Researcher: This site is mostly loop, mixing oily side chains with acidic ones and polar backbone, so a binder has to cover the first while satisfying the rest. The target is a DUF2316 domain-containing protein from an unclassified Enterococcus, and the binder is a nanobody, numbered sequentially along its chain.

Target: MSLTPQEMQATRTSFQENITLLNQSFEEIAQALNTSAAYVQAVANLDAVHIEDPWILKNYLEGQLQHSGKKPIPFTALKGDFHQYWFLDSQRIESGKLERSN

Starting nanobody: QVQLQESGGGLVQAGGSLRLSCAASGRTSSIKIIGWFRQAPGKEREFVAAIVWQNGRTKYVDSVKGRFTISRDNSKNTVYLEMNSLKPEDTAVYYCGASTRYIPGLPEAEDFDYWGQGTQVTVSS

Modeller: All structures and effects on binding here are computed, judged from predicted interfaces rather than measured. Each round makes replacements in the baseline, the best nanobody so far.

Researcher: The first round changes arginine 57 to asparagine in CDR2, and proline 104 to asparagine and glutamate 108 to arginine in CDR3.

Modeller: Arg57 hydrogen-bonds to the target backbone at Trp86 and Leu88 and lies against Phe87, Leu88 and Asp89. Pro104 touches target Tyr85, while Glu108 has no consistent partner. Computed binding goes up, making this the baseline. Asn57 keeps the hydrogen bonds without the packing, Asn104 still meets Tyr85, and Arg108 stays free. These contacts don't explain the gain or single out a replacement.

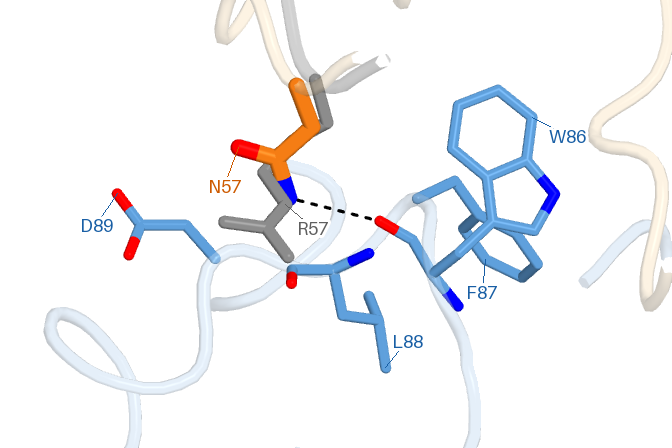
Arginine 57 to asparagine beside target Trp86 through Asp89, with the old side chain gray, the new orange and the target blue. In every panel, a dashed line is a polar contact in that particular model; the discussion ignores those that don't recur across predictions.

Researcher: What about tyrosine 102 to tryptophan, in CDR3?

Modeller: Tyr102 rests on target Ile51 and Phe87. The variant scores below the baseline. Tryptophan keeps both partners and adds contacts with target Met1 and Ser2, so the decline has no obvious structural cause.

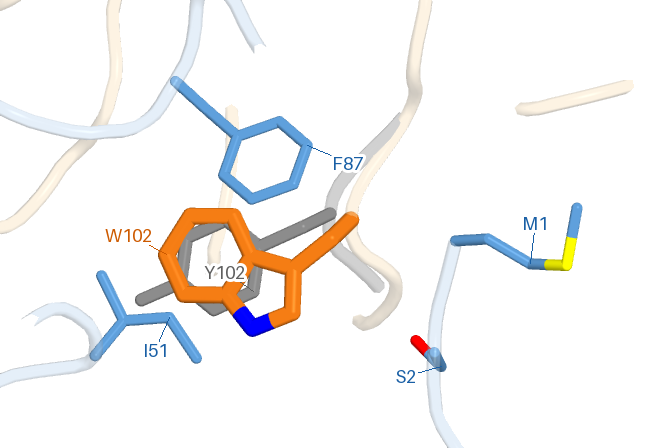
Tyrosine 102 to tryptophan, with target Met1, Ser2, Ile51 and Phe87.

Researcher: And glycine 105 to tryptophan, in the same loop?

Modeller: The glycine backbone hydrogen-bonds to target Trp86. Computed binding is essentially level, so the baseline stays. Trp105 engages target Met1 instead, while binder Pro107 settles against Trp86, perhaps an even trade.

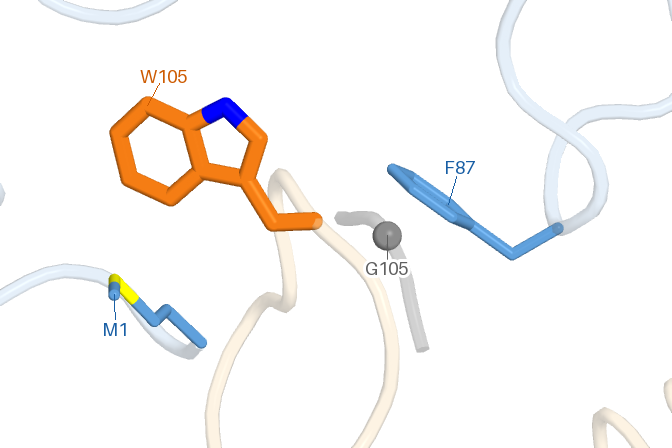
Glycine 105 to tryptophan near target Met1 and Phe87, with the old binder overlaid on the new pose.

Researcher: Suppose we combine asparagine 57 to aspartate, lysine 59 to tryptophan and tyrosine 102 to leucine.

Modeller: On the target, Asn57 bonds to the Trp86 and Leu88 backbone, Lys59 leans on Trp86, and Tyr102 meets Ile51 and Phe87. The combination is far inferior by the score. No reliable binding arrangement emerges, so the damage can't be apportioned.

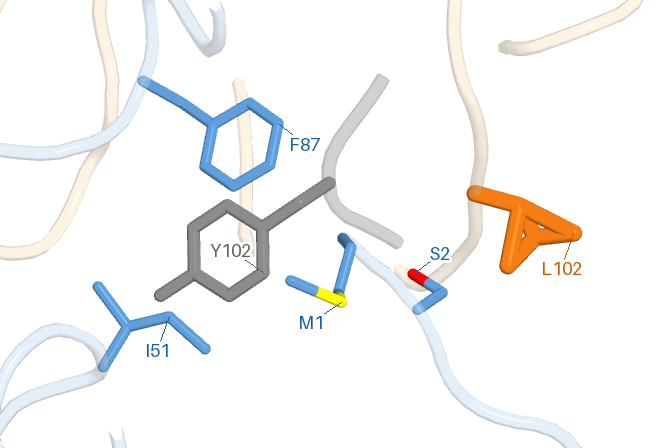
Tyrosine 102 to leucine, overlaid on the earlier pose near target Ile51 and Phe87.

Researcher: How about asparagine 57 to leucine, tyrosine 102 to serine and asparagine 104 to tyrosine?

Modeller: Asn57 and Tyr102 have those same partners, and Asn104 touches target Tyr85. Computed binding goes down sharply, and the nanobody's placement becomes uncertain. Losing an amide at 57 and a ring at 102 could both contribute.

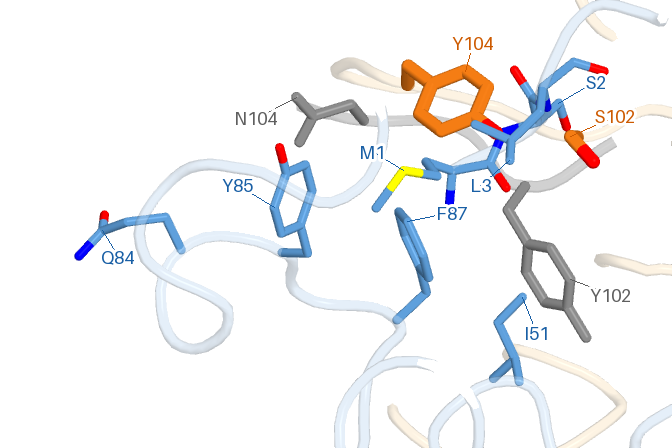
Asparagine 104 to tyrosine and tyrosine 102 to serine, overlaid on the earlier pose near target Ile51, Tyr85 and Phe87.

Researcher: What does asparagine 55 to aspartate do?

Modeller: This CDR2 amide hydrogen-bonds to target Glu52 and the Phe87 backbone. The replacement is predicted to diminish binding greatly, leaving no trustworthy pose. Aspartate has a similar shape, but it lacks the amide's hydrogen-bond donor and probably repels Glu52.

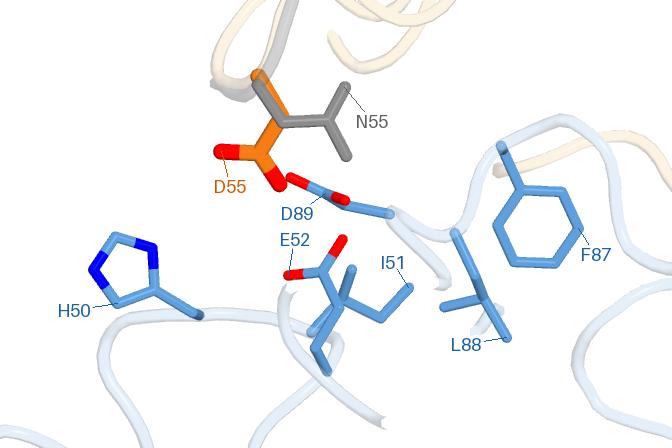
Asparagine 55 to aspartate, with target Glu52, Phe87 and Asp89.

Researcher: And tyrosine 102 to arginine?

Modeller: The ring sits against target Ile51 and Phe87. Arginine scores far below it, and the complex can't be modelled with confidence. A flexible, charged chain presumably suits this oily patch poorly. Since tryptophan also falls short, ring size may matter too.

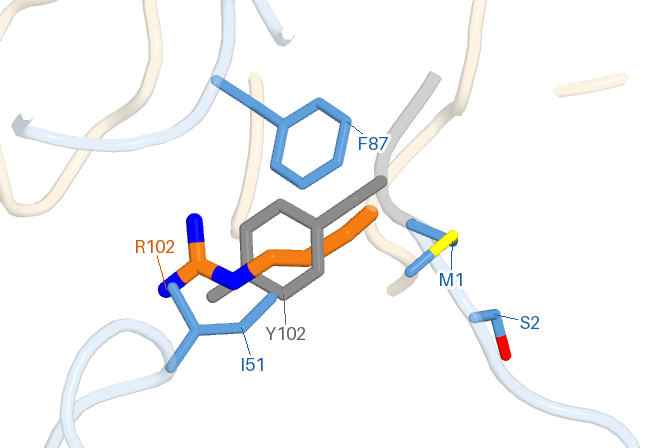
Tyrosine 102 to arginine, with target Met1, Ser2, Ile51 and Phe87.

Researcher: Take valine 52 to leucine, asparagine 57 to serine and glycine 105 to glutamate together.

Modeller: Val52, in CDR2, nestles against target Trp86 and Phe87. Asn57 and Gly105 both hydrogen-bond to Trp86, and Asn57 also to Leu88. By the score, this variant is much inferior. Its pose is unresolved, so crowding by leucine or serine's shorter reach are only guesses.

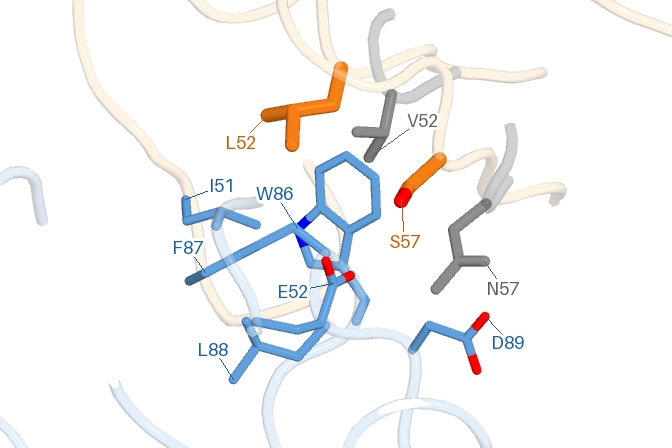
Asparagine 57 to serine and valine 52 to leucine, near target Trp86, Phe87 and Leu88.

Researcher: What of alanine 50 to leucine, tyrosine 102 to glutamate and glycine 105 to tyrosine?

Modeller: Ala50, in CDR2, and Gly105 contact target Trp86, while Tyr102 covers Ile51 and Phe87. Computed binding goes down steeply, with no dependable structure. Added bulk near Trp86 or charge on the oily patch might be responsible.

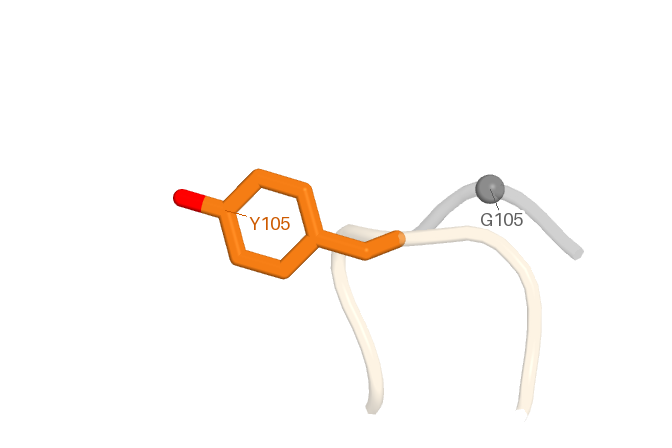
Glycine 105 to tyrosine, overlaid on the earlier pose.

Researcher: Then isoleucine 103 to phenylalanine?

Modeller: This CDR3 residue hydrogen-bonds through its backbone to target Trp86. Phenylalanine is superior by the score and joins the baseline. That bond persists, and binder Asn104 gains hydrogen bonds to the target backbone at Gln84 and Trp86. The ring may help by repositioning its neighbour.

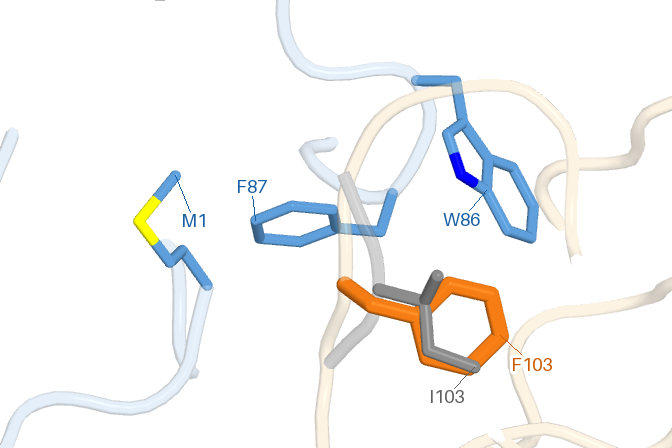
Isoleucine 103 to phenylalanine, with target Met1, Trp86 and Phe87.

Researcher: Consider valine 52 to alanine, asparagine 55 to serine and serine 99 to proline.

Modeller: Val52 touches target Trp86 and Phe87, and Asn55 engages Glu52, Phe87 and Asp89. Ser99, in CDR3, has no regular partner. The set scores well below the baseline. The nanobody shifts, Ala52 retains only Phe87, Ser55 merely grazes its partners, and Pro99 stays uninvolved. The shortened side chains plausibly lose their reach, though proline could also distort CDR3.

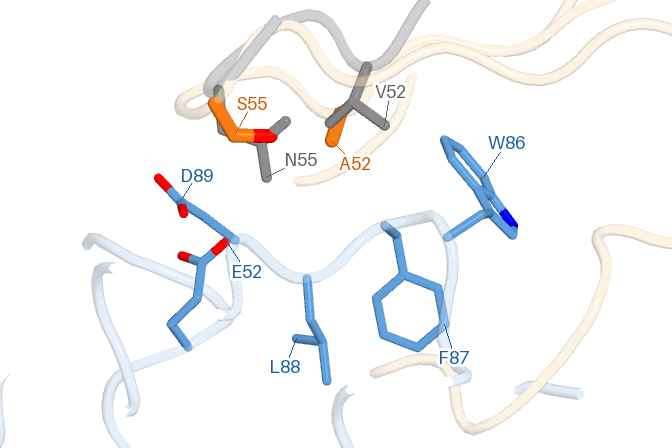
Asparagine 55 to serine and valine 52 to alanine, near target Glu52, Trp86 and Phe87.

Researcher: What about leucine 106 to aspartate?

Modeller: Leu106, in CDR3, makes no lasting target contact. The replacement is predicted to boost binding greatly and enters the baseline. Asp106 hydrogen-bonds to target Trp86 and pairs backbone to backbone with Met1. The pose moves: in CDR1, Lys32 bonds to the target's Ala48 backbone, and both Lys32 and Ile33 reach Ile51. Binder Gln54 gives up its bond to target Val49, and Tyr102 leaves Met1 and Phe87. A new polar anchor seems to favor a different seating of the whole nanobody.

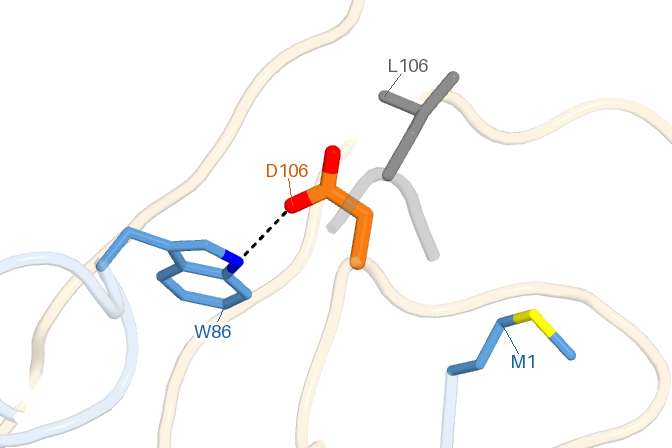
Leucine 106 to aspartate near target Met1 and Trp86, with the old binder overlaid on the new pose.

Researcher: Now asparagine 55 to glycine, arginine 101 to phenylalanine and aspartate 111 to isoleucine?

Modeller: Asn55 still holds target Glu52, Phe87 and Asp89. In CDR3, Arg101 and Asp111 hydrogen-bond to target Ser2, and Asp111 also touches Met1. Computed binding goes down heavily. Gly55 disengages, while Phe101 and Ile111 touch Ser2 without bonding. Lost hydrogen bonds are the likely cause, though no replacement is isolated.

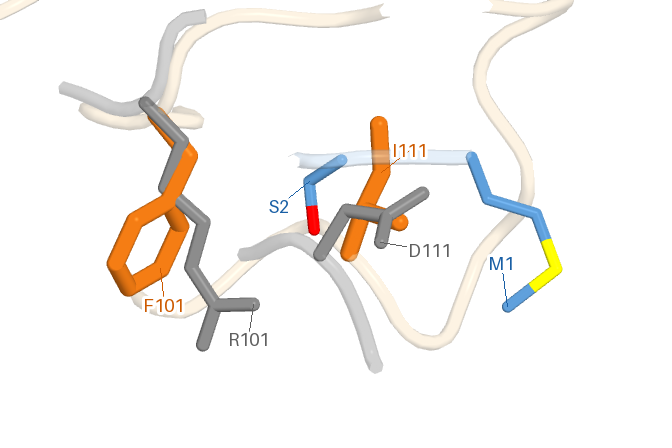
Arginine 101 to phenylalanine and aspartate 111 to isoleucine, with target Met1 and Ser2.

Researcher: And aspartate 106 to threonine?

Modeller: Asp106 links target Met1 and Trp86. Threonine scores far below it. Both links vanish, CDR1 loses target Ala48 and Ile51, and older contacts return. As neither leucine nor threonine engages here, the carboxylate probably secures the newer pose.

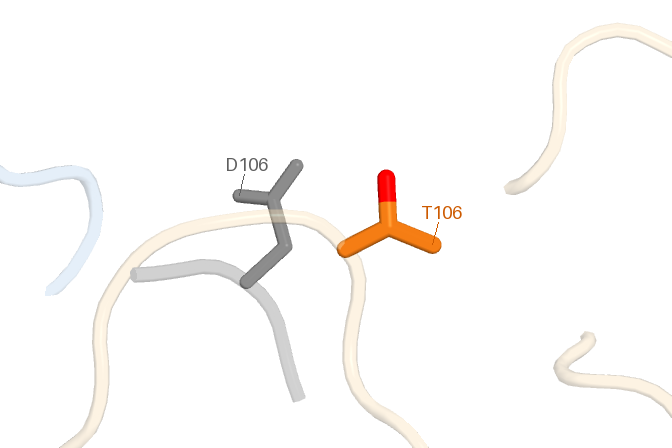
Aspartate 106 to threonine, with the old binder overlaid on the new pose.

Researcher: How does glycine 105 to asparagine fare?

Modeller: Gly105 now shares a backbone hydrogen bond with target Met1. Asparagine is inferior by the score. It only brushes target Trp86, and the nanobody slips toward its earlier contacts. The newer pose may need glycine's flexibility, whereas the earlier baseline tolerates even tryptophan.

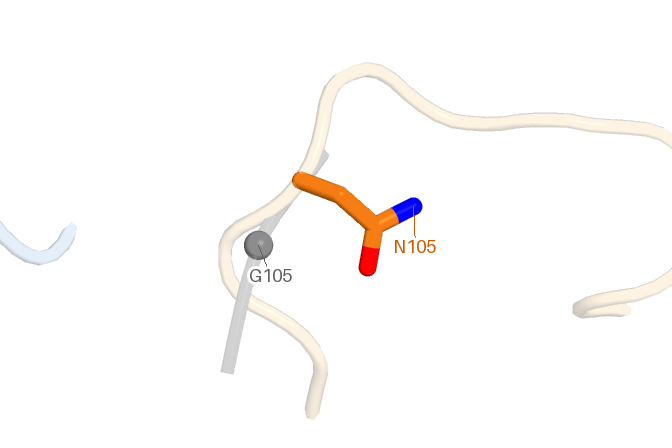
Glycine 105 to asparagine, with the old binder overlaid on the new pose.

Researcher: What happens with arginine 101 to histidine?

Modeller: Arg101 lies against target Ser2 and hydrogen-bonds to it. Histidine is predicted to diminish binding severely. It scarcely reaches Ser2, and CDR1 releases target Ala48 and Ile51 as the pose shifts. Arginine's long polar reach, which phenylalanine also lacks, appears important.

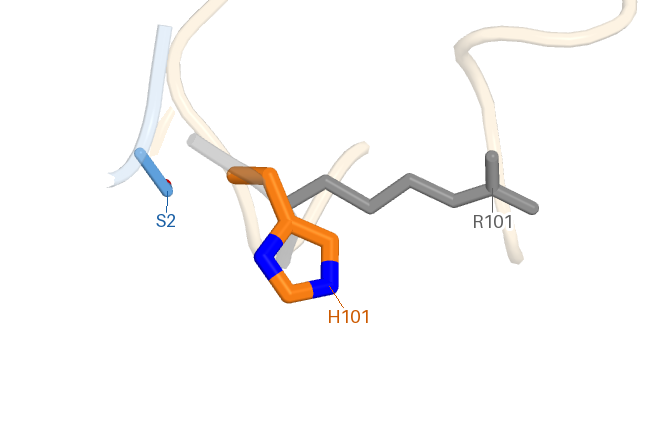
Arginine 101 to histidine near target Ser2, with the old binder overlaid on the new pose.

Researcher: And lysine 32 to valine, in CDR1?

Modeller: Lys32 bonds to the target's Ala48 backbone and rests on Ile51. This variant scores far below the baseline. Valine keeps Ile51 but loses the bond, while binder Ile33 and Gln54 part from target Ile51 and His50, respectively. Lysine's amine probably pins this edge of the interface.

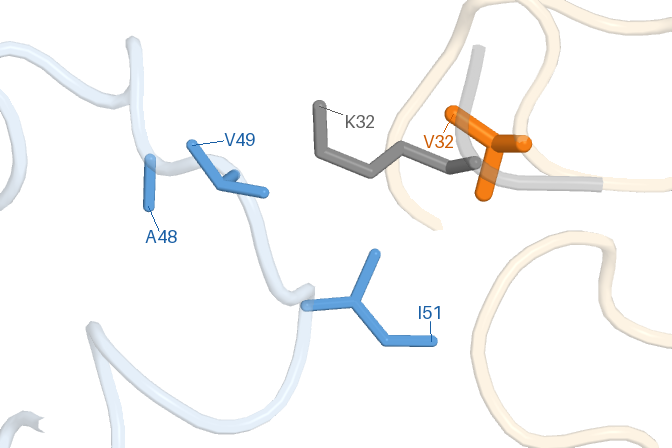
Lysine 32 to valine, with target Ala48, Val49 and Ile51.

Researcher: Which design comes out best overall?

Modeller: The one carrying Asn57, Phe103, Asn104, Asp106 and Arg108. It scores far above the start, with a confidently predicted interface.

Its sequence: QVQLQESGGGLVQAGGSLRLSCAASGRTSSIKIIGWFRQAPGKEREFVAAIVWQNGNTKYVDSVKGRFTISRDNSKNTVYLEMNSLKPEDTAVYYCGASTRYFNGDPRAEDFDYWGQGTQVTVSS

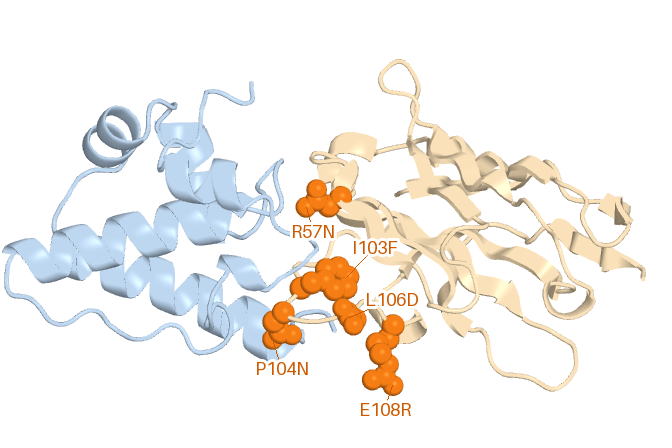
The final complex, with the target pale blue, the binder pale orange and the replaced side chains as orange spheres.

Researcher: So what does this target want from a binder?

Modeller: The predictions favor surrounding target Trp86 with binder Ile33, Ala50, Val52, Lys59 and Pro107, with amides at 55 and 57 bonding to the adjacent backbone. They favor phenylalanine at 103, against target Met1 and Phe87, and tyrosine at 102, which ends up among target Met8, Leu46, Ile51 and Pro54.

Polar anchors appear to set the pose: binder Asp106 to target Trp86, Lys32 to the Ala48 backbone, and Arg101 and Asp111 to Ser2, while the backbone around a flexible Gly105 holds target Met1. The predictions argue against an acid at 55, arginine or tryptophan at 102, and swapping those anchors for side chains that cannot make the same hydrogen bonds.